The target was a response regulator receiver domain-containing protein from Pseudooceanicola nitratireducens.

Its sequence: MGVARIFIADDDEDYLAAFRIGMESIGHKVFSVNSGAQVMDALRDGHYDIVFLDVVMPGGGAISLVHKIRLEYPDVLIVIMTGHSELYNTPVFTEGFRLATARIKKSASLDEIKAMLSSLLMPK

The starting design, an 87-residue minibinder: SDEELKDIVFDLREMLKEYKELYAKGDKKAVKRYYKLLKELKKFYEKLKKKYKNNKSLSRFLAKEIKDLEKNIKEYEKKYGKDDDDQ

Predicted structure:
């Protein structure tokens, strides 16, 4: 089992804490920011295997960040964390999420996130 | 919440700015995507405005966003609709 370097951006500090505990319990390293404004600088300062982005954040959320990240990091794994599924199935959000790798609900269990990580991080 | 929706609208404006920049550079695919996105955003905001009609602060906020989109739609149609067909 390899240790992944996981980056997460979310303005919900309680969610960040729970996410970190869960990911560290299965052997991964977690790095976080709590605003969209911090994301691009943080990504340039480090190297990460997978990026989790909340849709709603002050300073920019997943919609604009996915495009910015993909421009600089063509192959990085980008996971969108969603809260309200009905809004996110409209054409506007389909366009906003077009360049992301996957989506997951913020209500997802640790087991669901673990399964997603296993799938996305497998060598080809 | 009002704040969450305003954050979403801000994010959508940032995405629209990226397409507008590509449109200004003459990228032909971006020109069509920009126009389509303008129209889809207007539809989306009109739907939200109806859904939240009893929230005067949010309705006023969305009305301003719709007006900005209508301005950009008119600019596009003046430049490409008239010049493509009649000239």
């Amino acid at each position: 089992m390899g240790v992944a370097r996981i980056f997460i951006a979310d303005d919900d500090e309680d969610y960040l804490a729970a996410f970190r505990i869960g990911m560290e319990s299965i052997g991964h390293k977690v790095f976080s920011v709590n605003s969209g404004a911090q994301v691009m600088d943080a990504l340039r300062d480090g190297h990460y295997d997978i990026v989790f982005l909340d849709v709603v954040m002050p300073g920019g959320g997943a919609i604009s960040l996915v495009h910015k990240i993909r421009l600089e990091y063509p192959d990085v794994l980008i996971v969108i964390m969603t809260g309200h599924s009905e809004l996110y199935n409209t054409p506007v959000f389909t366009e906003g999420f077009r360049l992301a790798t996957a989506r997951i609900k913020k209500s997802a269990s640790l087991d669901e996130i673990k399964a997603m990580l296993s799938s996305l991080l497998m060598p080809k | 919440s009002d704040e969450e929706l305003k954050d979403i609208v801000f994010d959508l404006r940032e995405m629209l700015k990226e397409y507008k920049e590509l449109y200004a550079k003459g990228d032909k695919k971006a020109v069509k995507r920009y126009y389509k996105l303008l129209k889809e955003l207007k539809k989306f905001y009109e739907k939200l405005k109806k859904k939240y009609k009893n929230n005067k602060s949010l309705s006023r906020f969305l009305a301003k966003e719709i007006k900005d989109l209508e301005k950009n739609i008119k600019e596009y149609e003046k430049k490409y609709g008239k010049d493509d067909d009649d000239q």

The site on the target comprised a glycine-rich loop from V55 to G61, the helix running on from A62 to L71, and a largely helical stretch from E86 to R98. It offered exposed backbone, a hydrophobic patch around I63, L87, V92 and F93, and charged side chains at the edges. The binder met it with helices 1 and 2. All structures and binding effects described here were computed, and none was measured. Each mutant was made from the working design, the best binder up to that point, and compared with it.

The first mutant, E3Q, left predicted affinity essentially unchanged. Neither glutamate nor glutamine at this helix 1 position made steady contact with the target, so the charge seemed to matter little. E3 stayed.

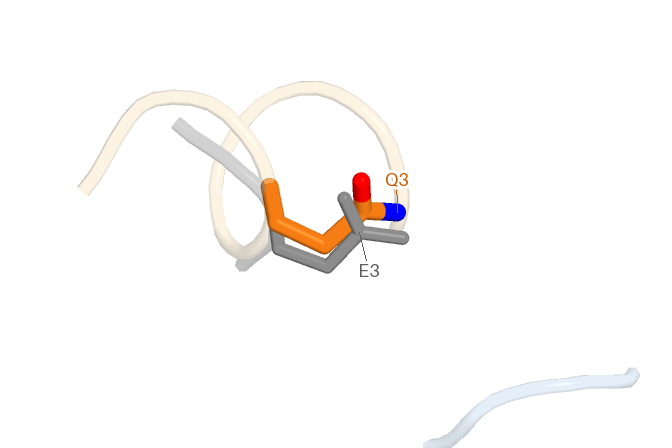
E3Q, with no target residue near enough to draw; in the close-ups the old side chain is gray, the new one orange and target residues blue. Throughout, dashed lines are the polar contacts of just the one model drawn; the text counts only contacts that most of the models share.

With I8L, predicted binding was again about the same. Leucine lay against the target's V56 and F93 just as isoleucine had, suggesting that this hydrophobic spot accepted either shape. Elsewhere, the binder's E18 gained a hydrogen bond to target H67 and its D7 left target V56. The mutation was not kept.

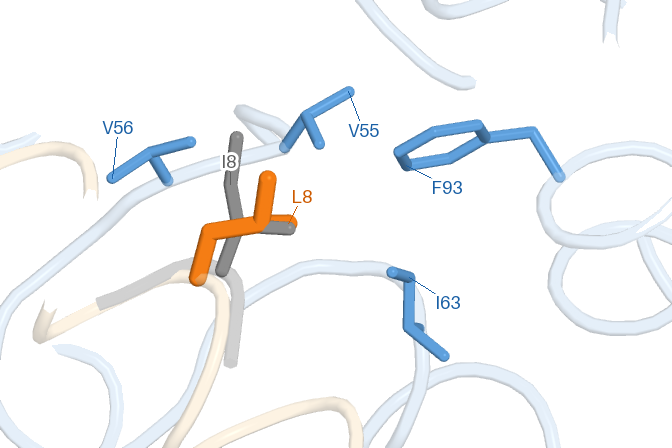
I8L with target V55, V56, I63 and F93.

L5I and E18F came together, and predicted affinity increased. Position 5 had no steady target contact before or after. Further along helix 1, E18 had only grazed the target's S64, H67 and K68, whereas F18 rested against H67 and L71. An aromatic ring suits a histidine and a leucine as neighbors, making E18F the likelier source of the gain, although neither mutation was tested alone. Both entered the working design.

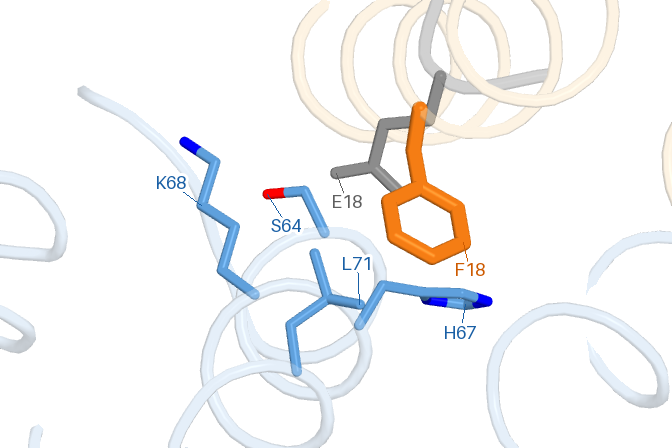
E18F with target S64, H67, K68 and L71.

E14H weakened predicted binding. The glutamate, on helix 1, had formed a salt bridge with target K68; histidine lost it and leaned on S64 instead, while the binder's F10 and D11 lost packing against the glycine-rich loop. A mostly neutral ring was probably a poor substitute for a negative charge beside the lysine. E14 was retained.

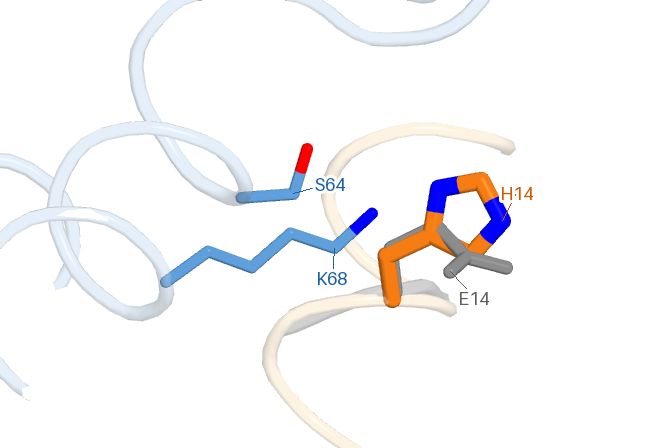
E14H with target S64 and K68.

The pair E4Y and Y19D made no appreciable difference to predicted affinity. Tyrosine at position 4 touched target V56, as glutamate had. Y19 had hydrogen-bonded to the target's H67, E95 and R98, and aspartate traded those bonds for a salt bridge with R98 and an unfavorable approach to E95. The binder's F18 also slipped off L71. Gains and losses may have cancelled, and neither mutation was adopted.

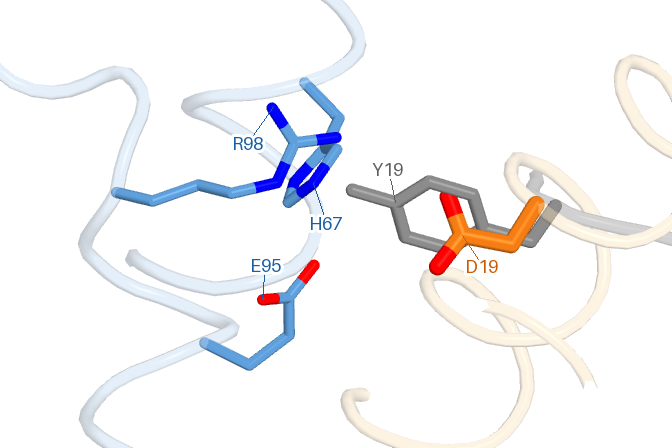
Y19D with target H67, E95 and R98.

Predicted affinity decreased with I8A. Alanine still reached target F93 but no longer V56, and the surrounding contacts rearranged, with the binder's Y19 losing its hydrogen bond to target E95. Given that leucine had been tolerated, position 8 appeared to need enough hydrophobic bulk to span V56 and F93. Isoleucine remained.

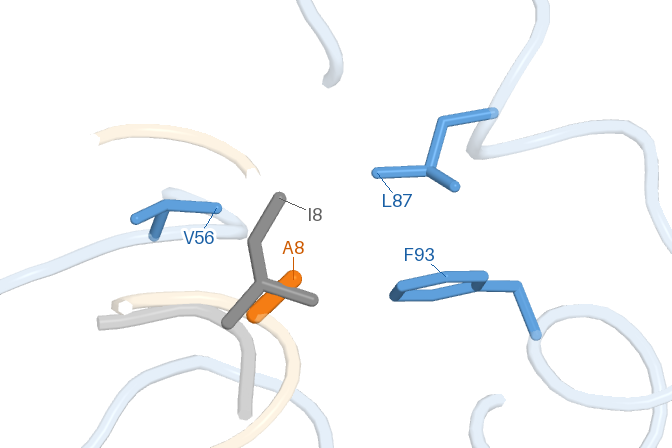
I8A with target V56, L87 and F93.

Combining D11Q with F44A gave weaker predicted binding and a shifted pose. D11, on helix 1, had hydrogen-bonded to the backbone of target G61, I63 and S64 and to the S64 side chain. A short carboxylate is well suited to the free amide groups at the start of a helix, and the longer, neutral glutamine bonded instead to the backbone of V55, A62 and I63. On helix 2, F44 had covered the target's L87, V92 and F93, of which alanine kept only V92. Either change could have been responsible, and both were dropped.

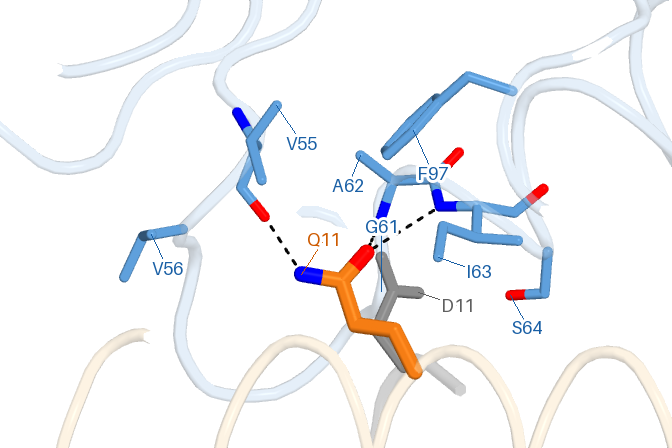
D11Q with target V55, V56, G61, A62, I63, S64 and F97.

For R33W, predicted binding was weaker. The helix 2 arginine had formed a salt bridge with target E95, while also lying against the like-charged R98. The tryptophan mutant could not be placed reliably on the target, so its contacts were unknown, but a bulky, uncharged ring may have suited this charged edge poorly. R33 was kept.

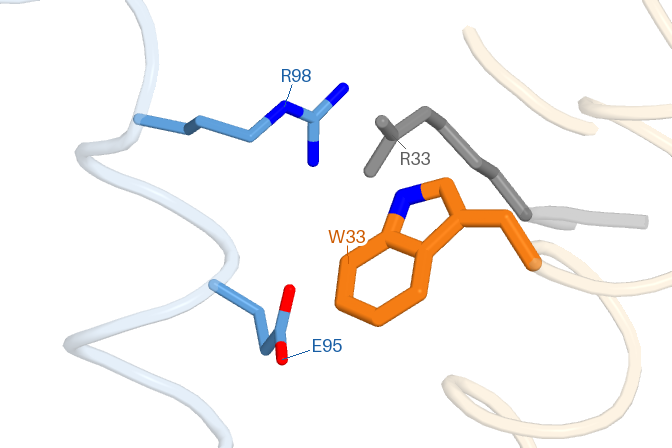
R33W with target E95 and R98.

F10D had little effect on predicted affinity. The phenylalanine, on helix 1, had lain over target G59 and G60, and aspartate made no lasting contact. Covering these glycines apparently contributed little. The working design stayed as it was.

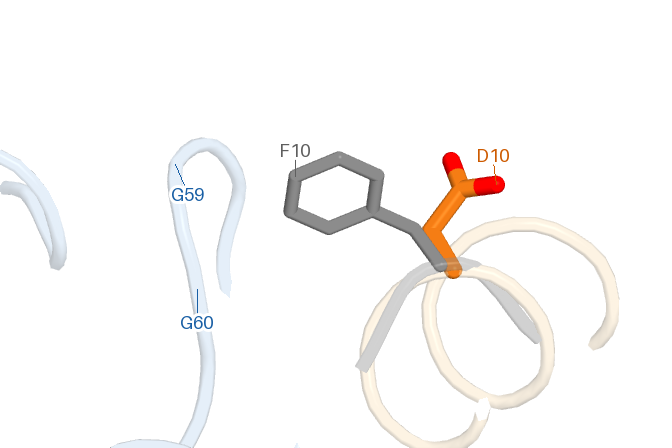
F10D with target G59 and G60.

L37F strengthened predicted binding. From helix 2, leucine had scarcely reached target E95, whereas phenylalanine settled against both V92 and E95, plausibly extending the hydrophobic contact between them. Helix 1 adjusted too: D7, M15 and F18 gained contacts with the target's P58, S64 and K68, respectively, while Y19 let go of H67 and M15 of G96. This mutant became the working design.

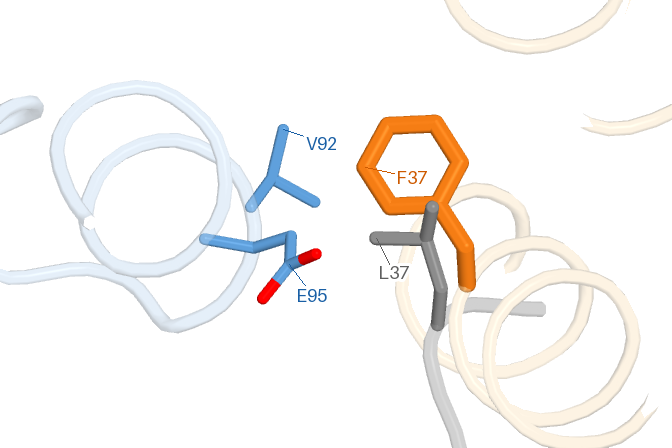
L37F with target V92 and E95.

M15A decreased predicted affinity. Methionine had stretched from helix 1 across the target's I63, S64 and H67, and alanine kept I63 and S64 but fell short of H67. The binder's Y19 regained H67, while F18 lost target K68. The long, flexible side chain probably filled space that a methyl group could not, and M15 stayed.

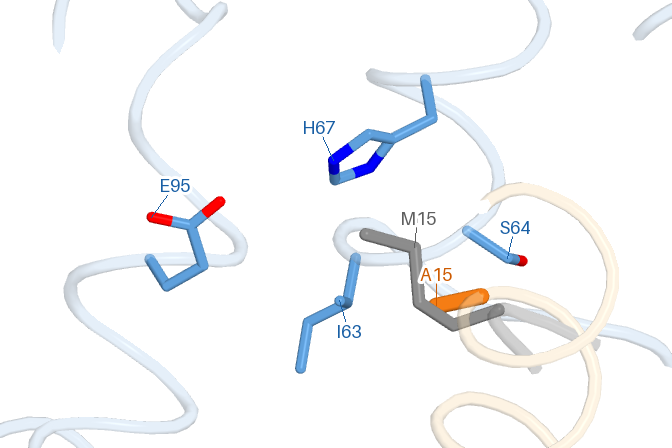
M15A with target I63, S64, H67 and E95.

With E40L, predicted binding became weaker. The helix 2 glutamate had touched only target P91, and leucine added V92 and E95, so the contacts did not explain the loss. Touching more of the target was no guarantee of improvement. The mutation was discarded.

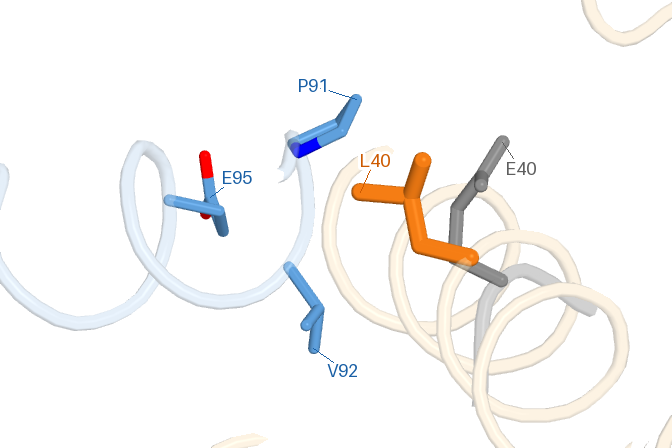
E40L with target P91, V92 and E95.

Predicted affinity fell with L22D. Neither residue at this helix 1 position touched the target steadily, but the binder's M15 lost target S64 and its F18 lost L71. The effect was presumably indirect: aspartate favors helices much less than leucine does and may have unsettled the binder's own packing. L22 was preserved.

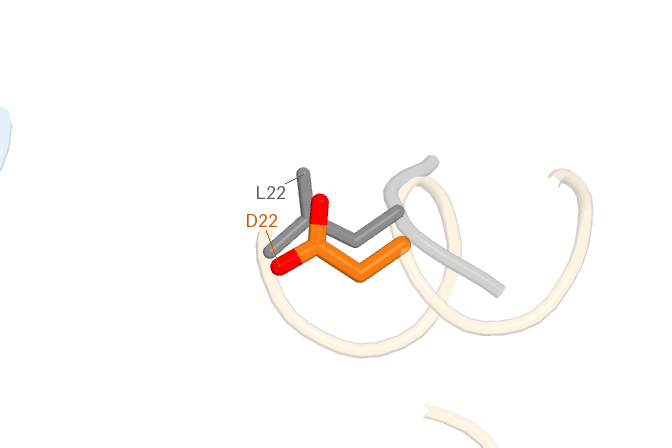
L22D, with the old binder laid onto the new pose and no target residue near enough to draw.

E14P made predicted binding much weaker, and the complex could not be modelled with confidence. Proline cannot make the glutamate's salt bridge to target K68, and it also lacks the backbone hydrogen that a helix needs. Disruption of helix 1 would explain why it did worse than histidine. It was not carried forward.

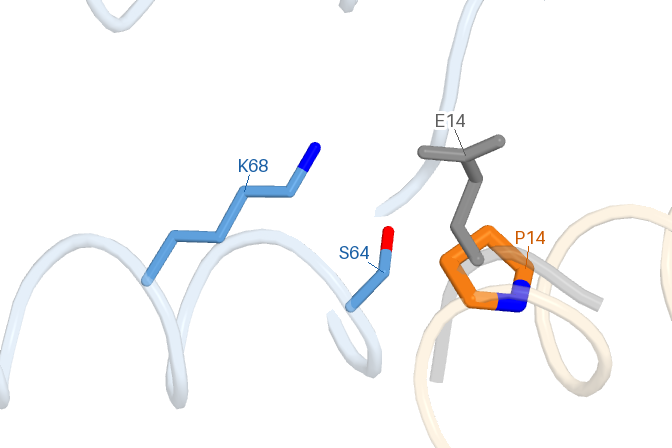
E14P with target S64 and K68.

M15A was then paired with K47M, and predicted affinity decreased. Alanine again lost target H67. On helix 2, K47 had made no steady contact, and methionine only brushed target L87. Since M15A alone had also weakened predicted binding, it could account for the result, with no sign of rescue by K47M. Neither was kept.

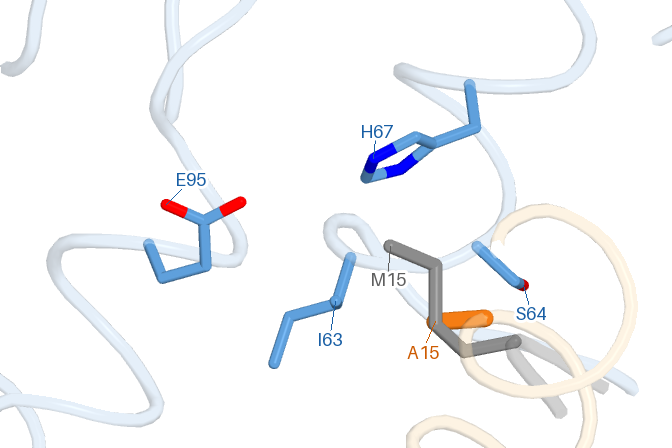
M15A with target I63, S64, H67 and E95.

Y19F together with F44N produced a large decrease in predicted affinity and left no trustworthy pose. Phenylalanine lacks the hydroxyl through which Y19 had bonded to target E95, and asparagine put a small polar group where F44 had covered the target's L87, V92 and F93. Position 19 had changed earlier, alongside E4Y, without net cost, so suspicion fell more on F44N, though the pair could not be separated. Both were rejected.

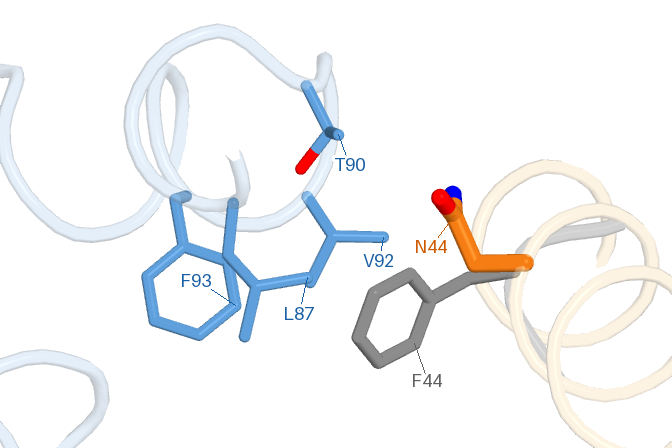
F44N with target L87, T90, V92 and F93, the mutant laid onto the earlier design's pose.

Predicted binding was weaker for the double mutant E14T and M15V. Threonine touched target S64 in place of the K68 salt bridge, and valine only skimmed I63 and H67. The binder's D7 and F10 also lost contacts with the target loop. Both new residues are short and β-branched, with less reach and less liking for a helix, so either may have contributed. The working design was unchanged.

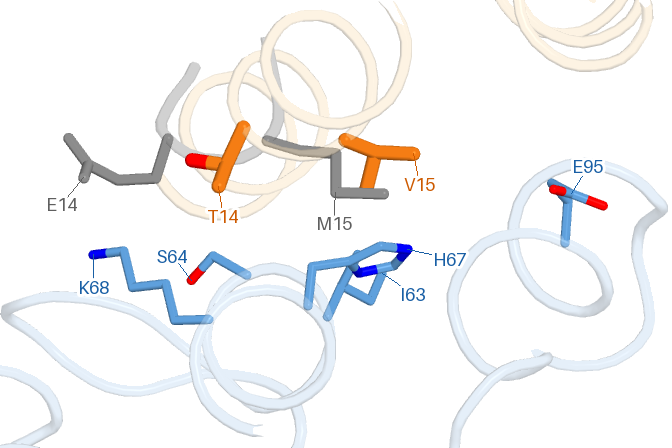
M15V and E14T with target I63, S64, H67, K68 and E95.

R13K left predicted affinity about where it was. The swap preserved a positive charge at a helix 1 position where neither side chain engaged the target. R13 remained.

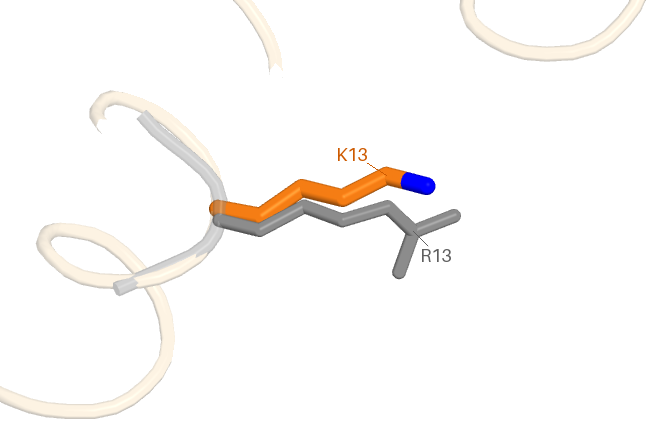
R13K, with no target residue near enough to draw.

L41M brought a large increase in predicted affinity. Oddly, the helix 2 leucine had sat against target V92 and methionine only grazed it, so the direct contact did not explain the gain. Elsewhere, the binder's L22 reached target L71, F44 added T90, and R33 stopped pressing against R98, though the like charges stayed close. The flexible methionine may have let the helices seat better. It was kept.

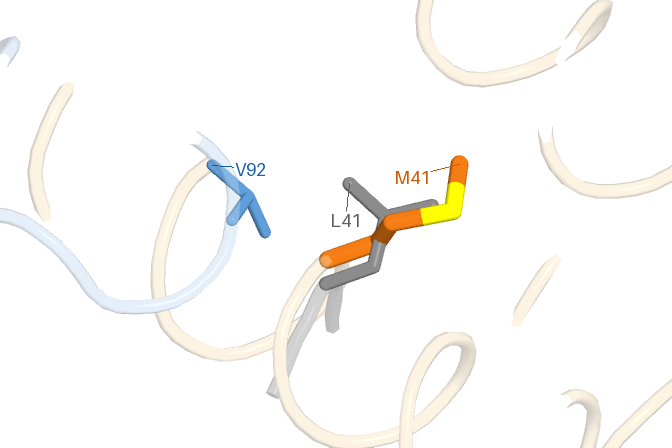
L41M with target V92.

That mutant was the best of the run. It carried L5I, E18F, L37F and L41M, had a confidently modelled interface, and was predicted to bind much more strongly than the starting design.

Its sequence: SDEEIKDIVFDLREMLKFYKELYAKGDKKAVKRYYKFLKEMKKFYEKLKKKYKNNKSLSRFLAKEIKDLEKNIKEYEKKYGKDDDDQ

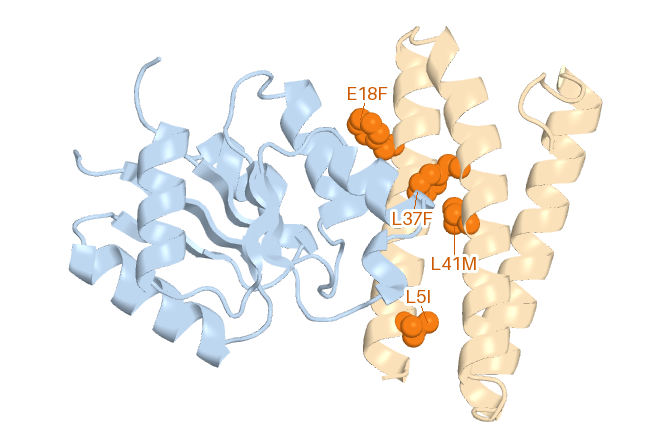
The final complex, with the target pale blue, the binder pale orange and the side chains that differ from the start as orange spheres.

Overall, the predictions favored a binder that covered the target's hydrophobic surface and met its polar edges with matching groups. On helix 1, that meant isoleucine or leucine at position 8 against target V56 and F93, a long methionine at 15 across I63 and H67, and an acid at 14 for K68. An aromatic at 18 against H67 and L71, and an aspartate at 11 at the start of the target helix, also looked favorable, though neither position was changed alone. On helix 2, the predictions favored phenylalanine at 37 beside target V92 and E95, methionine at 41 and, on the evidence of double mutants, a large hydrophobic ring at 44 over L87, V92 and F93. Binder positions 3, 10 and 13 tolerated the changes tried. The predictions argued against small side chains at 8 and 15, proline within helix 1, aspartate at 22, and replacing R33 with tryptophan or E40 with leucine.